# Mutations in a minibinder against a ULD domain-containing protein from Tylenchina

Target sequence: MFTIKVVIERIKPQNCLTCSNEGETILDTFVVVNGEIAFNKLVESVLKDLGMPHLINESKGLIQINNWKPLQFEQITDNLQQPITNLLKEISSNLMLKILTKKYVP

Starting binder sequence: NEAEKYLRIMRKIKKRYPKEMEKIEKEFLESGEKDSDVVQDLFFKHLKGELAFKIFYEFVKEVLQ

In silico complex, binder last:
């Protein structure tokens, strides 16, 4: 079990060339996660714990270390079925799970 | 000077990971821009998977000190 910072952002529509690419922050919190959860189940597990299961099919997870650019899970490992603790345990204090979602009613 | 800090840390990490860091250091020296985006792009251009992530995190930890 370890604590991670989770930030959920709503993605703005891509059909607006003059729109800001910065997403709207919906939630910024800390979540305690079971380190045995696979990478490909992490976003689902977090959204369920936060009471937002309706976002699961419309969301994408990224790993951000401090102020460096977010990384896709595929940049971190070729094995998304492994437990997240294998790679994320040592960095949990500097780690943010960024969840990008397509839609959220204000 | 942030570029000099990044190069110093690259050379420190290259002592432990000489083959992995050789091209990253070389292309960083040759780049026009020497910011954090360039550093990150070079790491994930030349390294893949869990090794890339591990060495990149060691680099970021040194930058934070």
């Amino acid at each position: 079990m370890f604590t991670i910072k989770v930030v959920i952002e709503r993605i703005k529509p891509q059909n607006c060339l003059t729109c800001s690419n910065e997403g709207e922050t919906i939630l910024d919190t800390f979540v305690v996660v079971n380190g045995e959860i696979a990478f490909n189940k992490l976003v689902e597990s977090v959204l369920k714990d936060l009471g937002m299961p309706h976002l699961i099919n419309e969301s994408k997870g990224l790993i951000q270390i401090n102020n460096w650019k977010p990384l896709q899970f595929e940049q971190i490992t070729d094995n998304l079925q492994q437990p997240i603790t294998n790679l994320l345990k040592e960095i949990s204090s500097n780690l943010m799970l960024k969840i990008l979602t397509k839609k959220y009613v204000p | 000077n942030e570029a000099e800090k990044y190069l110093r840390i690259m050379r420190k990490i290259k002592k432990r990971y000489p083959k992995e860091m050789e091209k990253i250091e070389k292309e960083f020296l040759e780049s026009g821009e020497k910011d954090s985006d360039v550093v990150q792009d070079l790491f994930f251009k030349h390294l893949k998977g869990e090794l890339a992530f591990k060495i990149f995190y060691e680099f970021v930890k040194e930058v934070l000190q």

Every structure and effect described here comes from computational prediction rather than measurement.

## Round 1: Threonine in place of Glu50

The form with threonine in place of Glu50 is predicted to grip the target less tightly. Glu50, on the binder's fourth helix, hydrogen-bonds to the target's Thr77 and Gln82. Threonine keeps a backbone hydrogen bond to target Ile76 and contact with Leu87, but seems too short to reach those polar partners. The starting design remains the current lead.

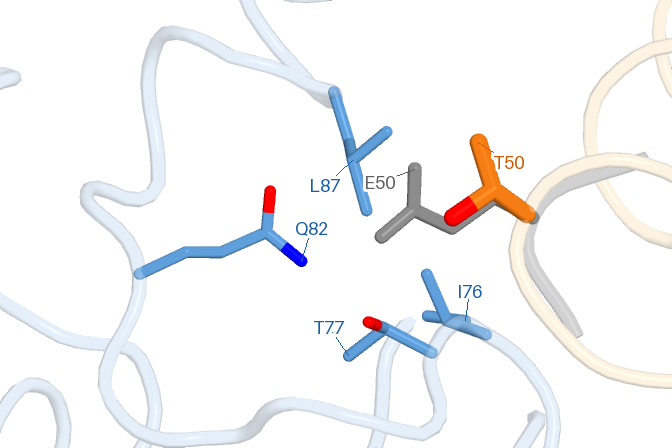
Threonine (orange) in place of Glu50 (gray), with target Ile76, Thr77, Gln82 and Leu87 (blue). Dashes in these pictures mark polar contacts in a single prediction; the text goes by what most predictions agree on, which may be fewer bonds.

## Round 2: Isoleucine in place of Glu50

With isoleucine in place of Glu50, the target is expected to find the binder a much looser partner. Contact with target Leu87 survives, but this nonpolar side chain cannot hydrogen-bond, and even the backbone bond to Ile76 disappears. That further loss may explain why it fares worse than threonine.

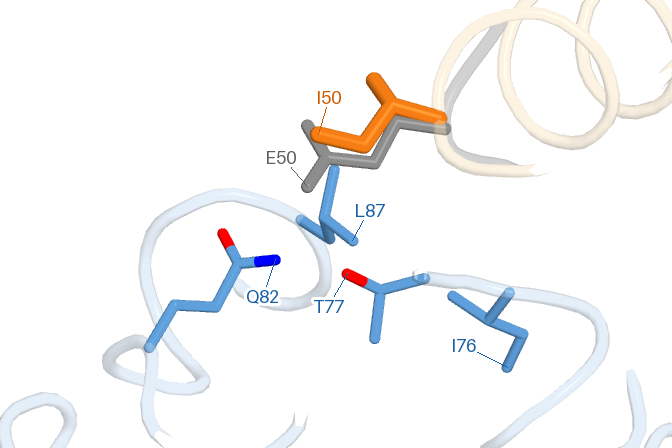
Isoleucine in place of Glu50, with target Ile76, Thr77, Gln82 and Leu87.

## Round 3: Phenylalanine in place of Val39

With phenylalanine in place of Val39, predicted binding gets worse. Both side chains lie against the target's Trp68 from the third helix, but binder Tyr6 and Val63 now lose touch with that tryptophan. The larger ring probably crowds a site that valine already fills.

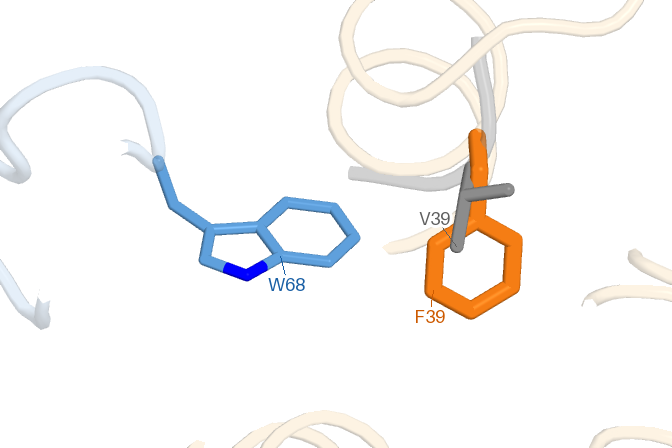
Phenylalanine in place of Val39, with target Trp68.

## Round 4: Tyrosine in place of Phe56

Tyrosine in place of Phe56, on the fourth helix, sharply worsens modelled binding. The ring still meets the target's Trp68 and Leu71, although binder Gln40 loses contact with Trp68. These small changes hardly explain the large effect; burying a hydroxyl in nonpolar surroundings is one possible cost.

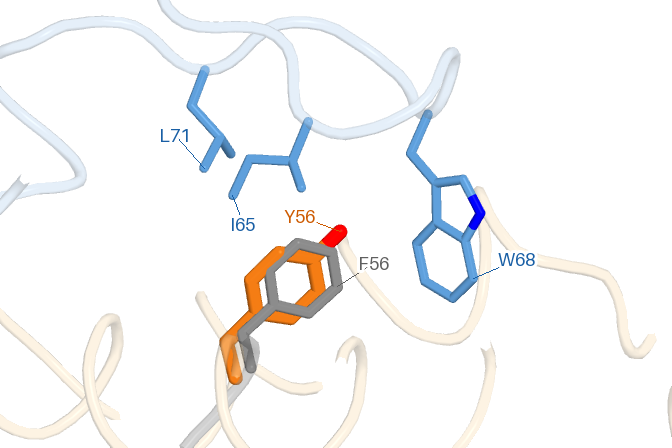
Tyrosine in place of Phe56, with target Ile65, Trp68 and Leu71.

## Round 5: Leucine in place of Glu50, isoleucine in place of Tyr57

In the variant with leucine in place of Glu50 and isoleucine in place of Tyr57, predicted recognition is poorer than in the current lead. Leu50 rests against target Glu90, abandoning glutamate's hydrogen bonds. Ile57, further along the helix, retains target Ile65 and Ile91 but cannot hydrogen-bond to Asn94. Binder Phe53 and Phe56 also leave target Leu71. Neither mutation can be blamed alone.

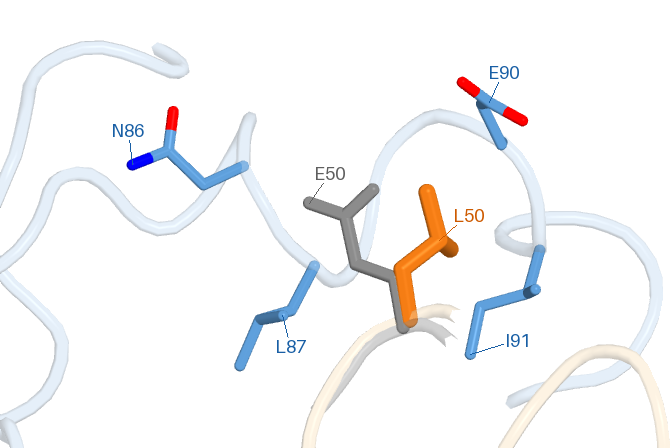
Leucine in place of Glu50, with the old binder laid onto the new pose and target Asn86, Leu87, Glu90 and Ile91.

## Round 6: Histidine in place of Phe44

Histidine in place of Phe44 appears in the model to impair binding. Phenylalanine, on the third helix, covers the target's Leu71 and Gln75. Histidine reaches only Leu71, which binder Phe56 no longer touches. A smaller, more polar ring seems a poorer cover for this patch.

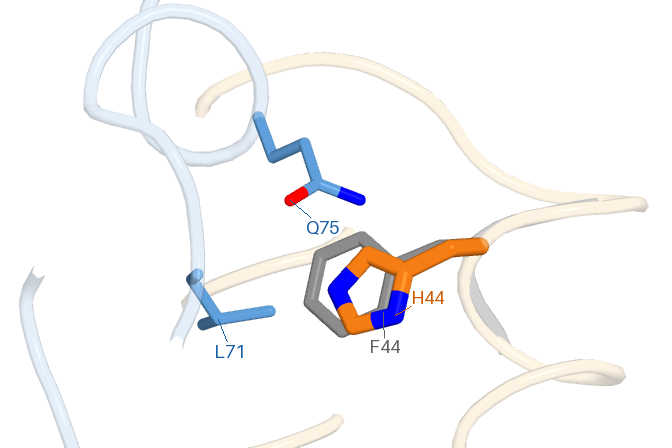
Histidine in place of Phe44, with target Leu71 and Gln75.

## Round 7: Glutamine in place of Ser36

The form with glutamine in place of Ser36 is predicted to hold the target more tightly. This third-helix position still touches target Trp68, and the longer side chain adds a hydrogen bond to Asn67. That bond plausibly outweighs binder Tyr6 losing contact with Trp68. This variant becomes the current lead.

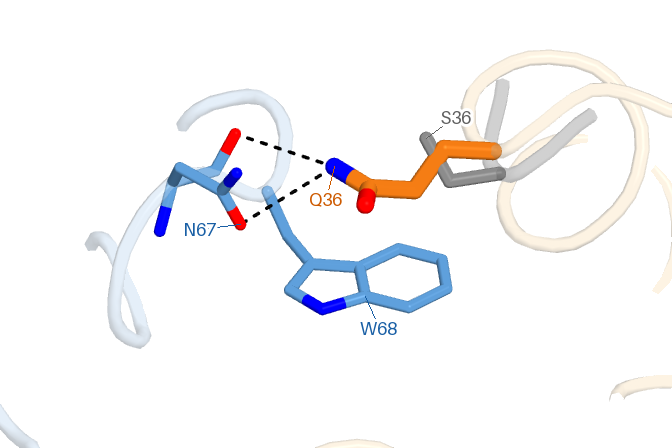
Glutamine in place of Ser36, with target Asn67 and Trp68.

## Round 8: Aspartate in place of Leu64

If aspartate is engineered in place of Leu64, the target is expected to find the binder a tighter partner. Leucine, near the binder's C-terminus, merely leans on the target's polar Asn66. Aspartate hydrogen-bonds to both Asn66 and Trp68, apparently a better match for this loop. The mutation joins Gln36 in the current lead.

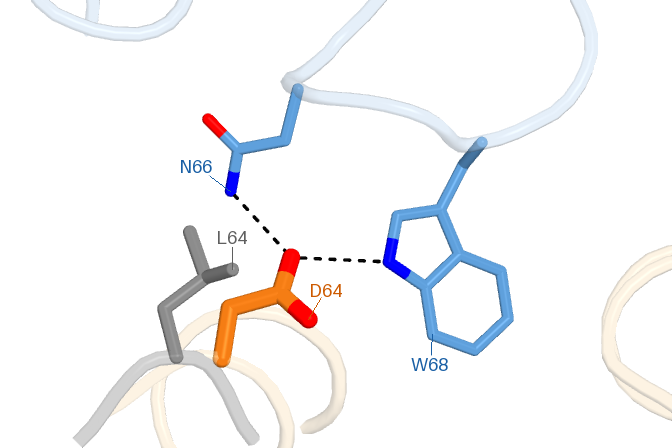
Aspartate in place of Leu64, with target Asn66 and Trp68.

## Round 9: Alanine in place of Tyr57

With alanine in place of Tyr57, predicted binding stays about where it was. Alanine touches target Ile91 but gives up Ile65 and the hydrogen bond to Asn94. Binder Phe53 meanwhile gains target Leu87 and Leu88, perhaps compensating. Tyrosine looks dispensable, though the current lead keeps it.

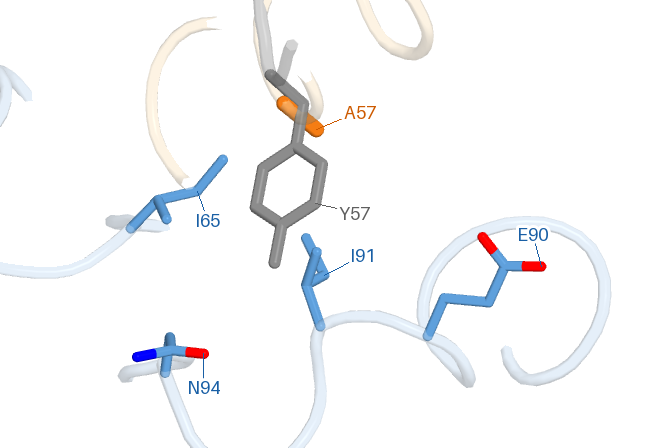
Alanine in place of Tyr57, with target Ile65, Glu90, Ile91 and Asn94.

## Round 10: Asparagine in place of Phe53

Asparagine in place of Phe53 greatly worsens computed binding. From the fourth helix, phenylalanine nestles among the target's Ile65, Leu71, Ile76 and Ile91. Small, polar asparagine only grazes Ile76 and Leu87, probably leaving this hydrophobic hollow unfilled.

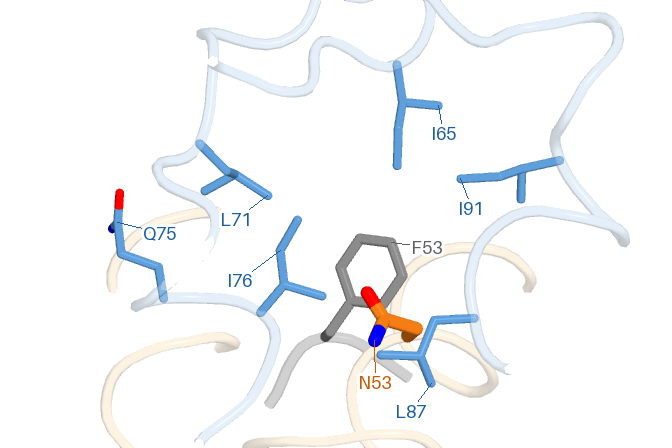
Asparagine in place of Phe53, with target Ile65, Leu71, Ile76, Leu87 and Ile91.

## Round 11: Methionine in place of Gln40, lysine in place of Tyr57

With methionine in place of Gln40 and lysine in place of Tyr57, predicted recognition roughly equals that of the current lead. Met40, on the third helix, trades a hydrogen bond to the target's Lys69 backbone for contact with Trp68 and Leu71. Lys57 loses target Ile65 and Asn94 but forms a salt bridge with Glu90 and a hydrogen bond to the Leu87 backbone. Gains and losses may cancel, and neither mutation is kept.

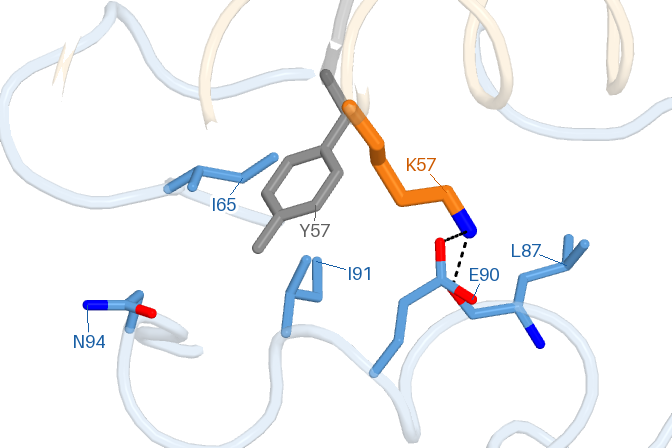
Lysine in place of Tyr57, with target Ile65, Leu87, Glu90, Ile91 and Asn94.

## Round 12: Arginine in place of Gln40

Arginine in place of Gln40 is modelled as impairing binding. It hydrogen-bonds to the backbone of target Lys69 and Pro70, but binder Asp41 loses its salt bridge with Lys69. A positive charge beside that lysine may cost more than the added bond returns.

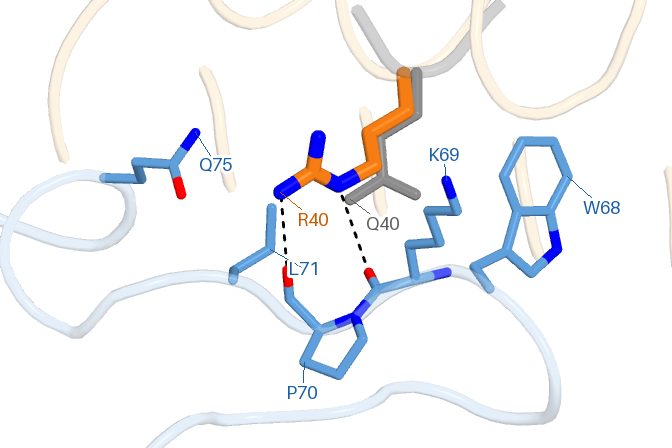
Arginine in place of Gln40, with target Trp68, Lys69, Pro70 and Leu71.

## Round 13: Isoleucine in place of Phe56

The form with isoleucine in place of Phe56 is predicted to grip the target far less tightly. Isoleucine touches target Trp68 but misses Leu71, and binder Asp64 loses its hydrogen bond to Trp68. Together with the tyrosine result, this suggests the site needs both the reach and the nonpolar character of phenylalanine.

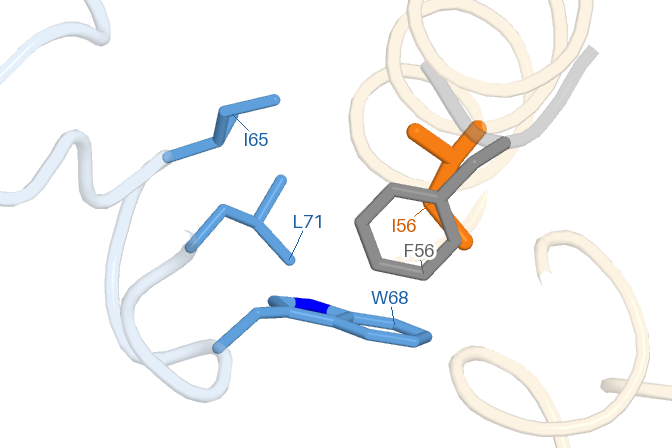
Isoleucine in place of Phe56, with target Ile65, Trp68 and Leu71.

## Round 14: Leucine in place of Gln40, methionine in place of Gly49

With leucine in place of Gln40 and methionine in place of Gly49, the target is expected to find the binder a much looser partner. Leu40 gains target Leu71 but forfeits the hydrogen bond to Lys69. Met49, in the loop before the fourth helix, presses on target residues Gln75 through Asp78, which glycine scarcely meets. Binder Glu50 now lies near the like-charged target Asp78, and binder Phe56 loses Leu71. Either mutation could be responsible.

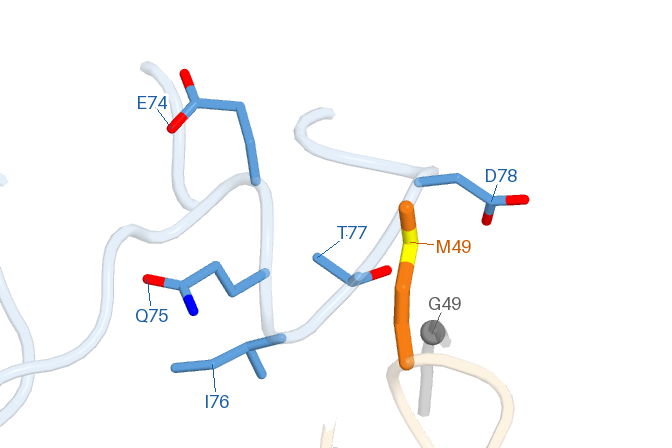
Methionine in place of Gly49, with target Gln75, Ile76, Thr77 and Asp78.

## Round 15: Phenylalanine in place of Met10

With phenylalanine in place of Met10, predicted binding is essentially unchanged. Neither side chain makes lasting contact with the target from this first-helix position, which probably explains the indifference. The current lead retains methionine.

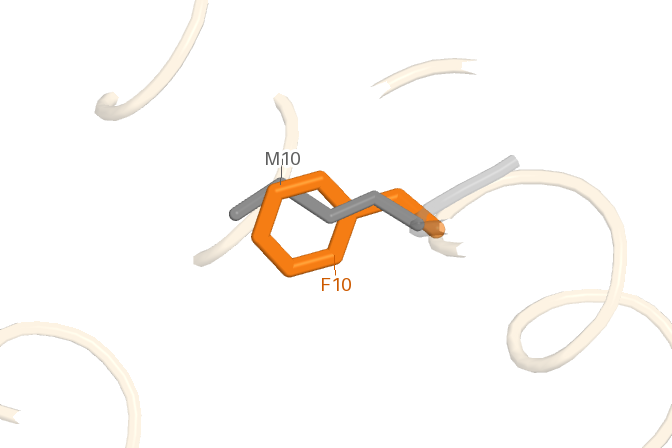
Phenylalanine in place of Met10, with no target residue close enough to draw.

## Round 16: Lysine in place of Glu50, leucine in place of Phe53

Lysine in place of Glu50, together with leucine in place of Phe53, worsens modelled binding. Lys50 loses the hydrogen bonds to target Thr77 and Gln82. Leu53 contacts target Ile76, Leu87 and Ile91 but falls short of Ile65 and Leu71. Both losses echo earlier rounds, though their shares cannot be separated.

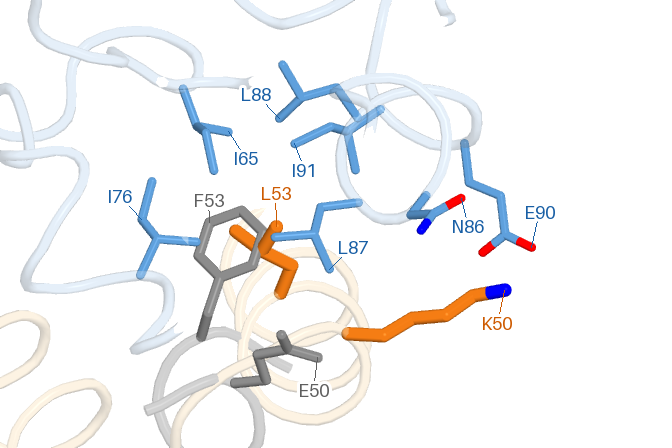
Leucine in place of Phe53 and lysine in place of Glu50, with target Ile65, Ile76, Leu87, Glu90 and Ile91.

## Round 17: Aspartate in place of Gly49

In the variant with aspartate in place of Gly49, predicted recognition about matches that of the current lead. Aspartate adds contact with target Thr77 and Asp78, but both it and binder Glu50 sit near Asp78's negative charge. Repulsion may offset the added contact, and glycine stays.

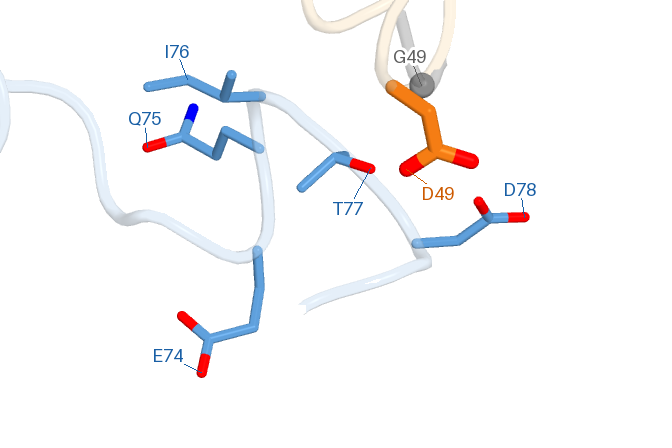
Aspartate in place of Gly49, with target Gln75, Ile76, Thr77 and Asp78.

## Round 18: Alanine in place of Tyr57, leucine in place of Lys61

Alanine in place of Tyr57, combined with leucine in place of Lys61, appears in the model to enhance binding. Ala57 only brushes target Ile65 and Ile91. One helical turn away, Leu61 settles against Ile91 and Asn94, whereas lysine has no persistent target contact. Since alanine alone changes little, leucine likely supplies the gain, perhaps using room that tyrosine vacates. Both mutations enter the current lead.

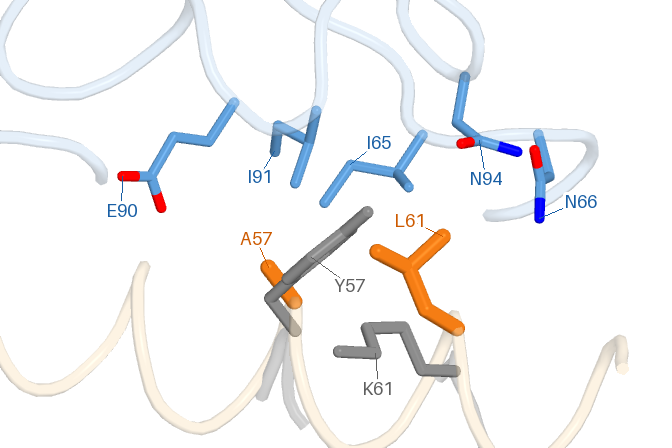
Alanine in place of Tyr57 and leucine in place of Lys61, with target Ile65, Ile91 and Asn94.

## Round 19: Arginine in place of Gln40

With arginine in place of Gln40 on this updated background, the binder is predicted to grip less tightly. Arginine loses glutamine's hydrogen bond to the target's Lys69 backbone and brings a like charge close to that lysine. Binder Asp41 again loses its salt bridge, supporting an electrostatic explanation. Glutamine is retained.

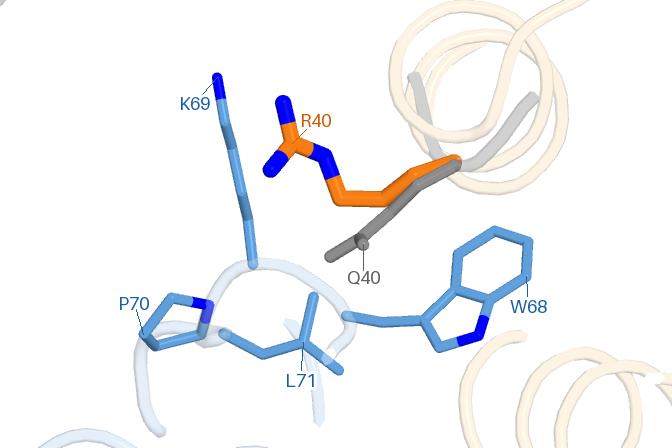
Arginine in place of Gln40, with target Trp68, Lys69, Pro70 and Leu71.

## The final design

The best design overall comes from round 18 and carries Gln36, Ala57, Leu61 and Asp64. It is predicted to bind far better than the starting design, with a confidently modelled interface.

Final binder sequence: NEAEKYLRIMRKIKKRYPKEMEKIEKEFLESGEKDQDVVQDLFFKHLKGELAFKIFAEFVLEVDQ

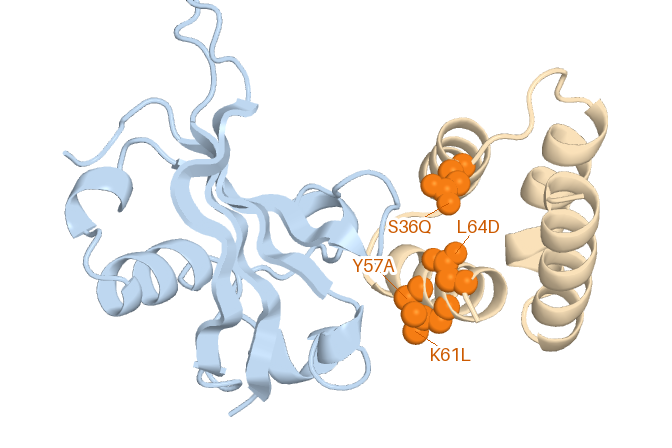
The whole final complex, with the target pale blue, the binder pale orange and the side chains that differ from the start as orange spheres.

## What this target wants from a binder

The predictions favor a hydrophobic center supplied by the binder's third and fourth helices. Phe53 fills the hollow lined by target Ile65, Leu71, Ile76, Leu87, Leu88 and Ile91. Phe56 spans target Trp68 and Leu71, while Phe44 covers Leu71 and Gln75. Binder Val39, Phe59, Val60 and Val63 help enclose Trp68, and Leu61, paired with Ala57, extends the packing to target Ile91 and Asn94.

Around that center, they favor polar side chains of suitable reach: Glu50 for target Thr77 and Gln82, Asp64 for Asn66 and Trp68, and Gln40 and Asp41 for Lys69. Binder Gln36 also helps, although its bond to target Asn67 comes and goes between models.

Binder positions 10 and 57 appear more tolerant. The predictions argue against smaller or more polar replacements for Phe44, Phe53 and Phe56, a bulky ring at position 39, loss of Glu50's hydrogen bonds, and arginine at position 40 beside the target's Lys69.